Nanobody edits against a Chromobacterium violaceum esterase

The target is a predicted alpha/beta hydrolase fold esterase from Chromobacterium violaceum: MIAHSLGCIAVAHYAQCRPDRIAGALLVAPADVERAFVPAELMNFAPVPRHPLPFPSKIVASSNDPFCKTARAARLAGYWQAPITWLQHAGHINADSGHQQWEEGWPLLRQLAWRAQRHLESRTVASATG

The starting nanobody, numbered sequentially, is: QVQLVESGGGVVQAGGSLRLSCAASGSDSFPLVMAWYRQAPGNVRRLVAAIGFTGGTTNYEDSVRGRFTISRDNAENTVSLQMNSLKPEDTAIYYCNVITFDPGSGSVVESWGQGTQVTVSS

Predicted complex (target, then binder):
């Protein structure tokens, strides 16, 4: 699964209720919904879950994201136990920042897909009933 | 796709109460944020109240704070708005709004109800 911005926060909430529905997640430019002066429409995505994600995950964060400071992205990584890959000066990692066709994303997505496949295989072996 | 069914609107005297209800159904989507908006004639649709998935985070328009209470039932995917001490300026069409997570796309999706009229007579 690939999620961007608010979708990253949504994945974290969804995972608490449906942990078996996601094999792995690439979380691109998570939005900081707990920052000061958050628009009213975003306040209800808080509090963010502060627990490890129950599937392999990776955060891709930008050093100058206007919607999430580096310290905040690192904090999310700690909560979710999701390793961060940093892009320098990538803005919010979207079409406006020139990332509509993002070359560096394909290797990260392949890495995550391989980890997600091993996670699914370990789940099946551990159940021993299947 | 999420289907939203609103109920509870009507005509009430100033100082009275109404309870709006909205049920979300029909999809494997995950309701994250449930909200009520309202639109008076000649005005834009504005947020009245919103409630997050855990039910602990609520947000209210200043003019309704202390008079209106939003709540949700996650088992029934229902959001309610208890409206007390109603004033003529609360007269509007009230819309249920739901933001769901779509695990297929990894995105959030916004859905709207058809609206229910609330009229507060002086």
């Amino acid at each position: 699964m690939i999620a961007h911005s608010l979708g990253c926060i949504a994945v974290a909430h969804y995972a608490q209720c449906r942990p078996d529905r996601i094999a792995g997640a690439l979380l691109v430019a998570p939005a900081d919904v707990e920052r000061a002066f958050v628009p009213a429409e975003l306040m209800n995505f808080a509090p963010v879950p502060r627990h490890p994600l129950p599937f392999p995950s990776k955060i891709v964060a930008s050093s100058n994201d206007p919607f999430c400071k580096t310290a905040r992205a690192a904090r999310l990584a700690g909560y979710w136990q999701a390793p961060i890959t940093w892009l320098q000066h990538a803005g919010h990692i979207n079409a406006d920042s020139g990332h509509q066709q993002w070359e560096e994303g394909w290797p990260l997505l392949r890495q995550l897909a391989w980890r997600a496949q091993r996670h699914l295989e370990s789940r099946t072996v551990a159940s021993a009933t299947g | 796709q999420v289907q939203l069914v609103e109920s509870g609107g009507g005509v009430v005297q100033a100082g009275g109460s109404l309870r709006l209800s909205c049920a979300a159904s029909g999809s494997d989507s995950f309701p994250l944020v449930m909200a009520w908006y309202r639109q008076a004639p000649g005005n834009v649709r504005r947020l009245v109240a919103a409630i997050g998935f855990t039910g602990g985070t609520t947000n209210y328009e200043d003019s309704v704070r202390g008079r209106f209470t939003i709540s949700r039932d996650n088992a029934e995917n229902t959001v309610s708005l208890q409206m007390n001490s109603l004033k003529p300026e609360d007269t509007a069409i009230y819309y249920c709004n739901v933001i769901t997570f779509d695990p297929g796309s990894g995105s959030v999706v916004e859905s709207w109800g058809q609206g229910t009229q609330v009229t507060v007579s002086s």

All structures and binding effects here are computed rather than measured.

What is the predicted effect of G52I on binding? Positive. Glycine in CDR2 only grazes target N44, whereas isoleucine packs against target H13 and F45. Binder F30, L32 and L47 also gain contacts, and the added packing probably outweighs the hydrogen bonds lost by binder A50 and T57. This mutant becomes the parent, the design that edits are made on and compared with.

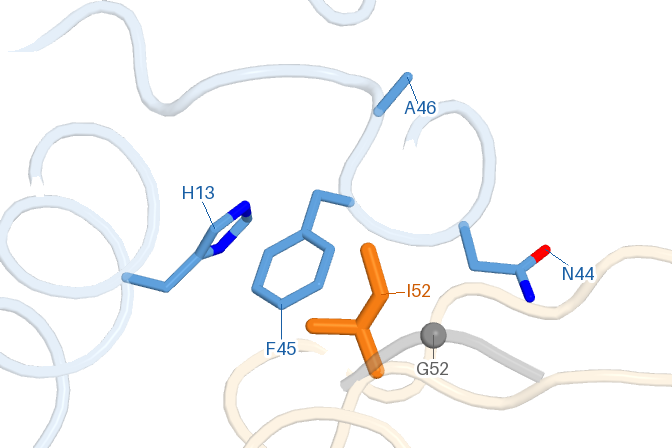
G52I near target H13, N44 and F45, with the old residue gray, the new one orange and the target blue. Dashes in these pictures mark polar contacts in a single prediction; the description keeps to bonds found in a majority of the models.

What does L32I/F101Y do to the modelled strength of the complex? It weakens it greatly. In the parent, binder L32 rests on target A10, Y14 and F45, and binder F101 on target M1, A10, V11 and Y14. The mutant cannot be placed reliably. This largely nonpolar patch may resist the altered branching, the added hydroxyl or both.

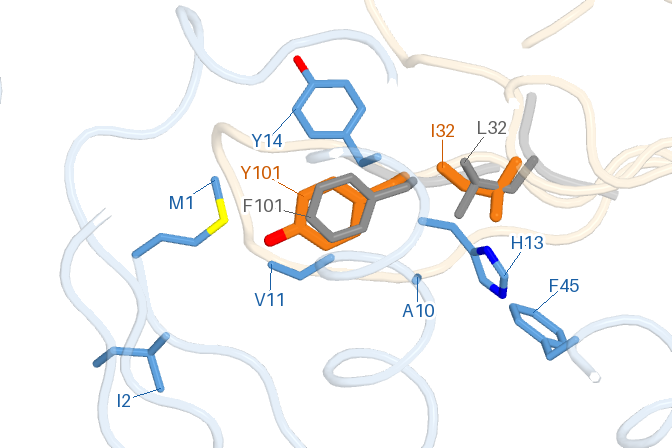
L32I/F101Y near target A10, V11, Y14 and F45.

What is the expected effect of S29L/E110P? It is expected to enhance binding. Neither new residue holds a lasting target contact, so the contacts explain little. Removing the CDR3 glutamate may ease repulsion from target E41, and proline may steady the loop, where binder V108 now meets target F45. Both edits are carried forward.

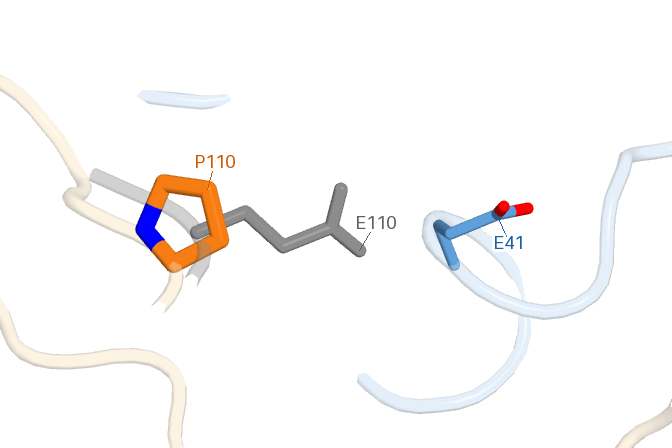
E110P near target E41.

Would N59H/P103F be a gain or a loss for binding? A predicted loss. Binder H59 replaces a hydrogen bond to target N44 with packing there and a bond to the target's A46 backbone. Binder F103 keeps proline's contact with target Y14 and adds M1, R21 and I22. Binder F53 leaves target C17, but the richer contacts offer no clear reason for the decline.

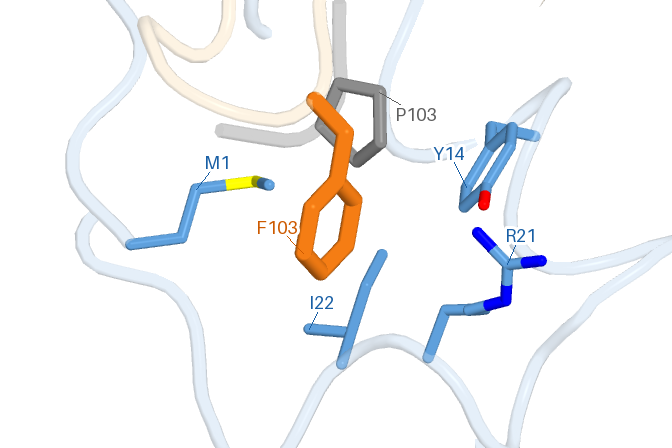
P103F near target M1, Y14, R21 and I22.

What is the computed effect of F30Q/I52Y on binding? Negative, and strongly so. The parent's F30 covers target Y14, C17 and R18, and its I52 lies against target H13 and F45. No dependable arrangement emerges for the mutant. Glutamine may give up useful aromatic packing, or tyrosine may be too bulky at 52.

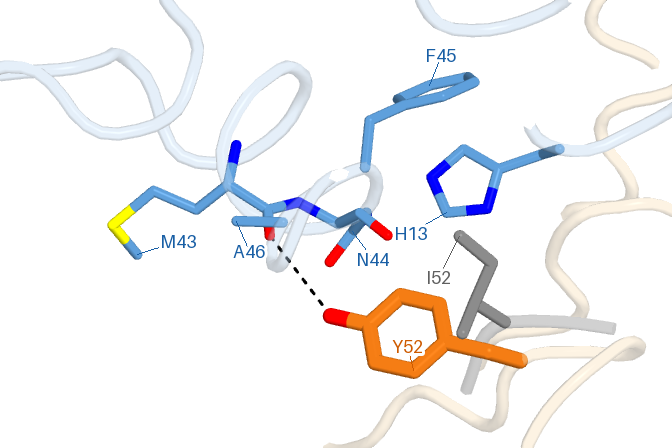
I52Y near target H13, N44 and F45.

How does L32D/N59T change the strength of the complex? It is predicted to weaken it severely, leaving the binder's position uncertain. The parent's L32 touches target A10, and its N59 hydrogen-bonds to target N44. Burying a charge beside alanine is a plausible cost, though threonine may contribute.

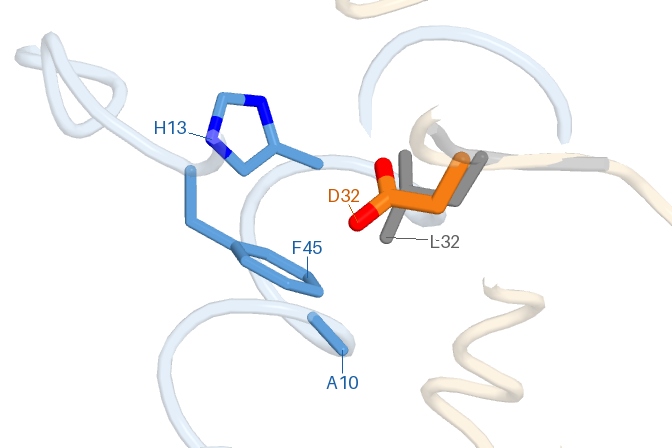
L32D, overlaid on the parent's pose, near target A10, H13 and F45.

What should be expected of I52Q/F53Q? Essentially no change in predicted binding. Binder Q52 trades packing against target H13 and F45 for hydrogen bonds to the backbone of N44 and A46, while binder Q53 only brushes target C17, where phenylalanine packs. The new bonds may offset the lost packing. The parent stays.

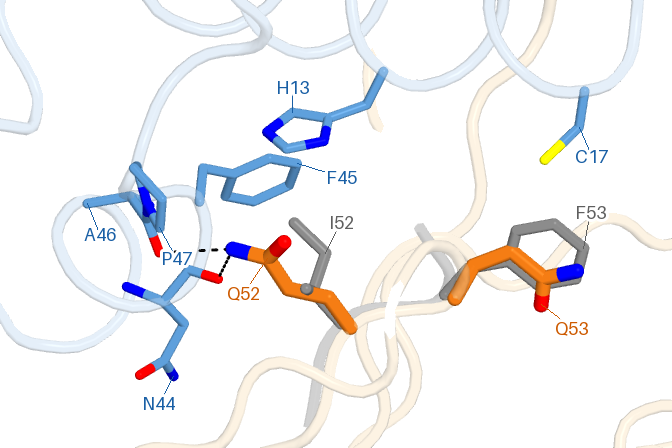
I52Q/F53Q near target H13, C17, N44, F45 and A46.

Is G106D a gain or a loss for binding? A large predicted loss. This CDR3 glycine skims target M1, I2, A3 and G7, and with aspartate the binder finds no convincing placement. There may be no room for a charged side chain, or the loop may need glycine's backbone freedom.

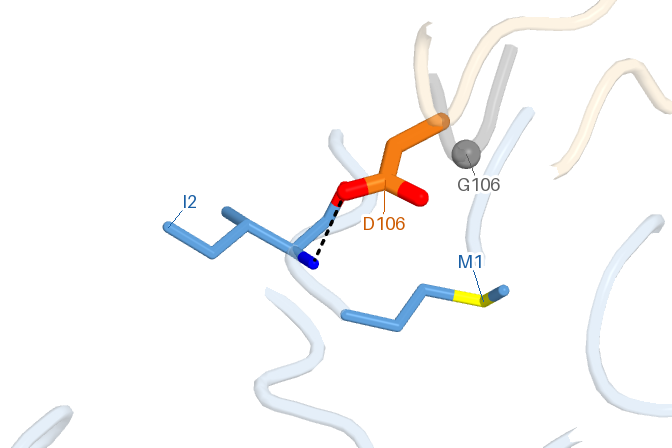
G106D near target M1 and I2.

What effect does I52T/N59L have on modelled binding? A strongly negative one. Binder T52 loses isoleucine's hold on target H13 and F45 and scarcely reaches N44. Binder L59 exchanges a hydrogen bond to target N44 for packing against M43. CDR2 probably loses more than it recovers, though neither edit can be blamed alone.

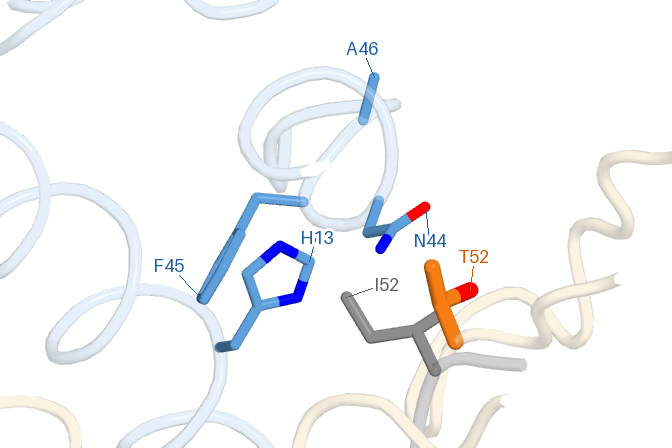
I52T near target H13, N44 and F45.

What does F101I/V108G do to the complex? It sharply weakens it in the prediction, with no trustworthy bound structure. The edits remove the ring lying across target M1, A10, V11 and Y14 and the valine against target L6 and F45. CDR3 likely has too little nonpolar surface left.

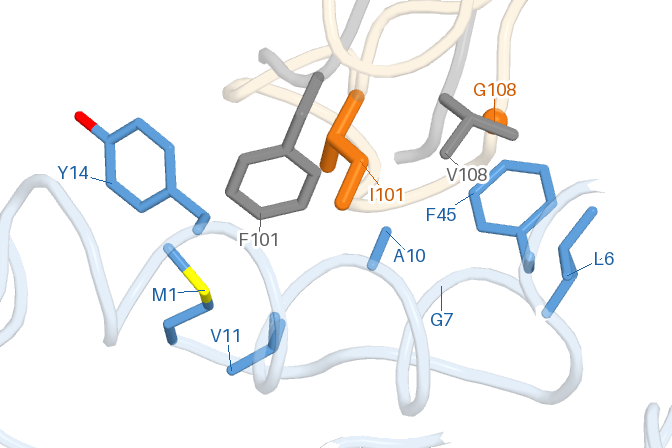
F101I/V108G, overlaid on the parent's pose, near target L6, A10, Y14 and F45.

How is F53V/I99Y expected to affect binding? It is expected to enhance it. Binder V53 keeps phenylalanine's contact with target C17. Where binder I99 meets only target F45, tyrosine also reaches L6 and E41 and hydrogen-bonds to that glutamate. A longer side chain with a polar tip seems to suit this mixed surface, although the edits are not separated. Both join the parent.

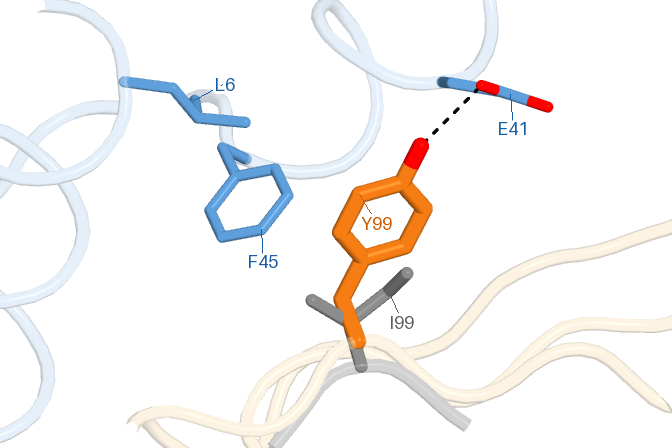
I99Y near target L6, E41 and F45.

Would binding gain or lose from A35H/V108N? It is predicted to lose heavily, and the mutant's placement is unresolved. The parent's A35 lies just within reach of target N44, and its V108 leans on target L6. Histidine may crowd a tight space, while asparagine is a poor partner for leucine.

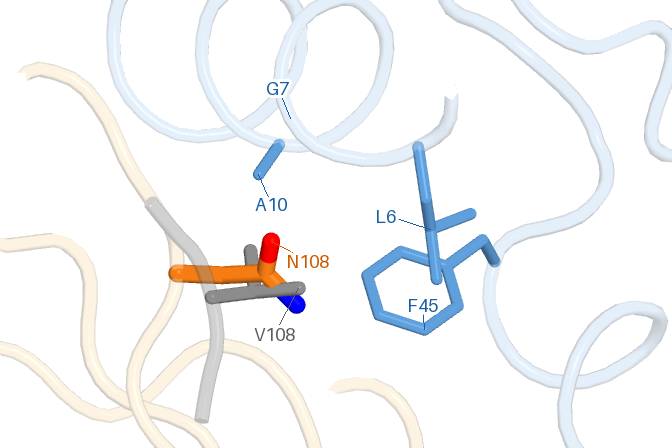
V108N near target L6, G7, A10 and F45.

What is the predicted effect of F101V/P103I? Very negative. Binder V101 retains target Y14 but loses M1, A10 and V11. Binder I103 keeps target Y14 and picks up M1, which apparently cannot replace the broad coverage of the phenylalanine ring.

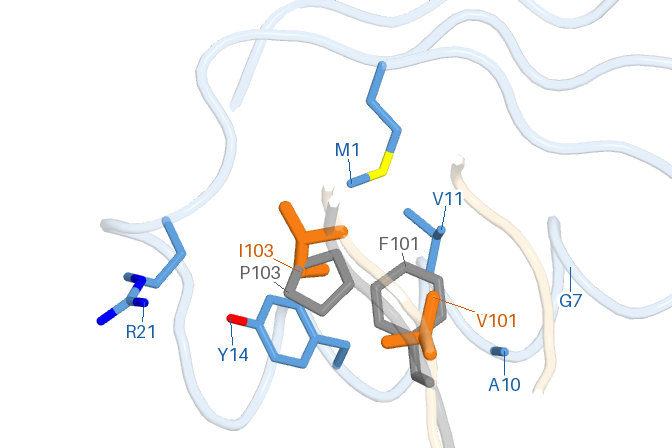
F101V/P103I near target M1, A10, V11 and Y14.

What does I52V/N59D do to the computed strength of the complex? It weakens it greatly. One carbon shorter than isoleucine, binder V52 loses target F45 and only grazes H13. Binder D59 gives up asparagine's light touch on target M43 and N44. Shorter reach, the new charge or both may be responsible.

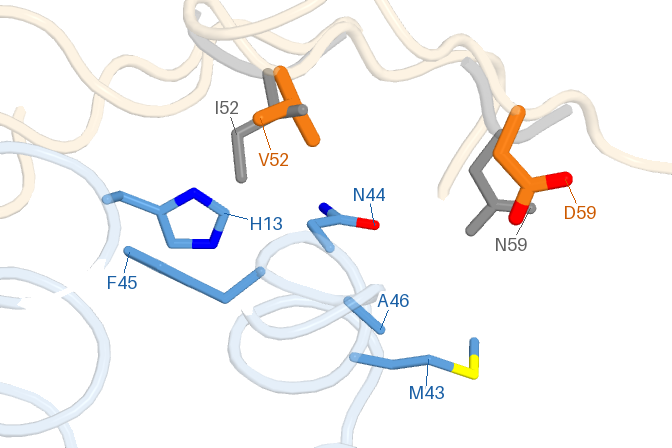
I52V/N59D near target H13, M43, N44 and F45.

What is expected of L32I/F101Y on the present parent? It is expected to diminish binding, though less drastically than before. Binder I32 adds target H13 and Y14 to A10 and F45, while binder Y101 loses target Y14 and binder T54 loses its hydrogen bond to target H13. The edits may shift how the loops sit on this helix.

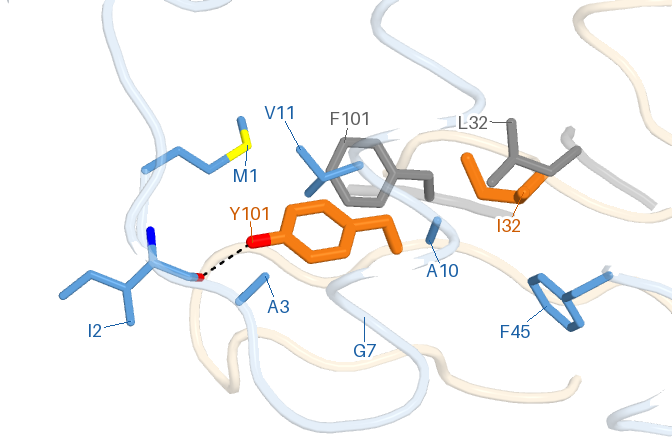
L32I/F101Y near target M1, A10, V11 and F45.

Would L32I/V53F be a gain or a loss? Neither, by prediction, so the parent stays. Binder I32 trades target A10 for H13 and Y14, while binder F53 loses valine's contact with target C17. This tolerance suggests, without proving, that F101Y is the costlier half of L32I/F101Y.

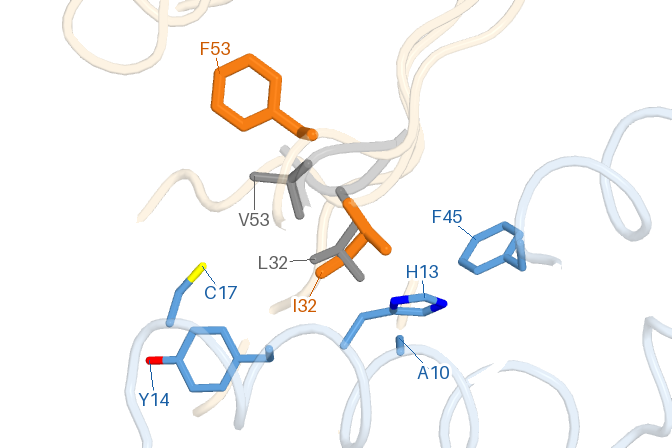
L32I/V53F near target A10, H13, Y14 and C17.

What is the modelled effect of Y99D/F101D on binding? Severely negative, with no credible docking. The parent's two rings cover target M1, L6, A10, V11, Y14 and F45. Short, charged aspartates probably cannot replace that packing, and binder D99 may repel target E41, the tyrosine's hydrogen-bond partner.

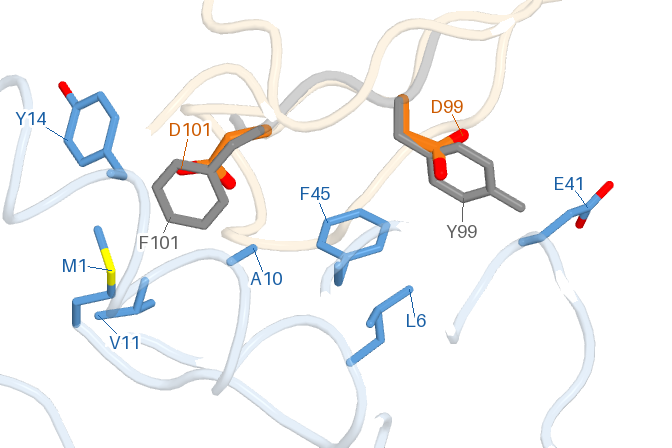
Y99D/F101D, overlaid on the parent's pose, near target L6, Y14, E41 and F45.

The best design carries S29L/G52I/F53V/I99Y/E110P and is predicted to bind far better than the start, with a confidently modelled interface: QVQLVESGGGVVQAGGSLRLSCAASGSDLFPLVMAWYRQAPGNVRRLVAAIIVTGGTTNYEDSVRGRFTISRDNAENTVSLQMNSLKPEDTAIYYCNVYTFDPGSGSVVPSWGQGTQVTVSS

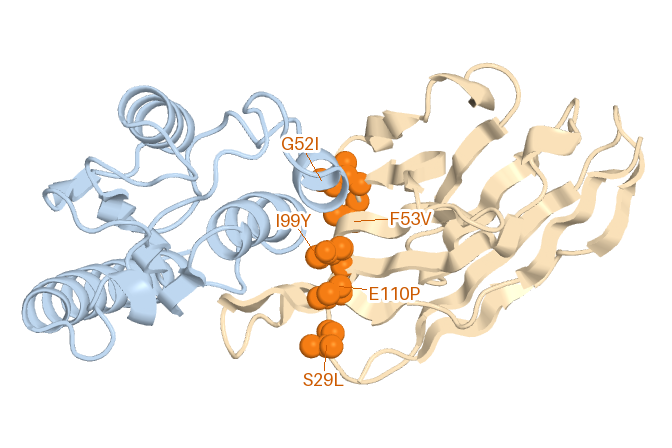
The final complex, with the target pale blue, the binder pale orange and the changed side chains as orange spheres.

The predictions favor a binder that covers the target's helical surface around A10, V11, Y14 and F45 with nonpolar side chains. In CDR3, that means phenylalanine at 101, tyrosine at 99 to reach target E41, and valine at 108, with glycine kept at 106. CDR1 contributes hydrophobic residues at 30 and 32. In CDR2, position 52 seems to need enough reach to pack, as isoleucine does, or to bond to the target backbone, as glutamine does, while 53 is more forgiving.

They disfavor aspartate at the interface, a smaller or hydroxylated residue at binder 101, and replacement of binder N59, although most of that evidence comes from paired edits. Extra contacts alone do not guarantee better predicted binding.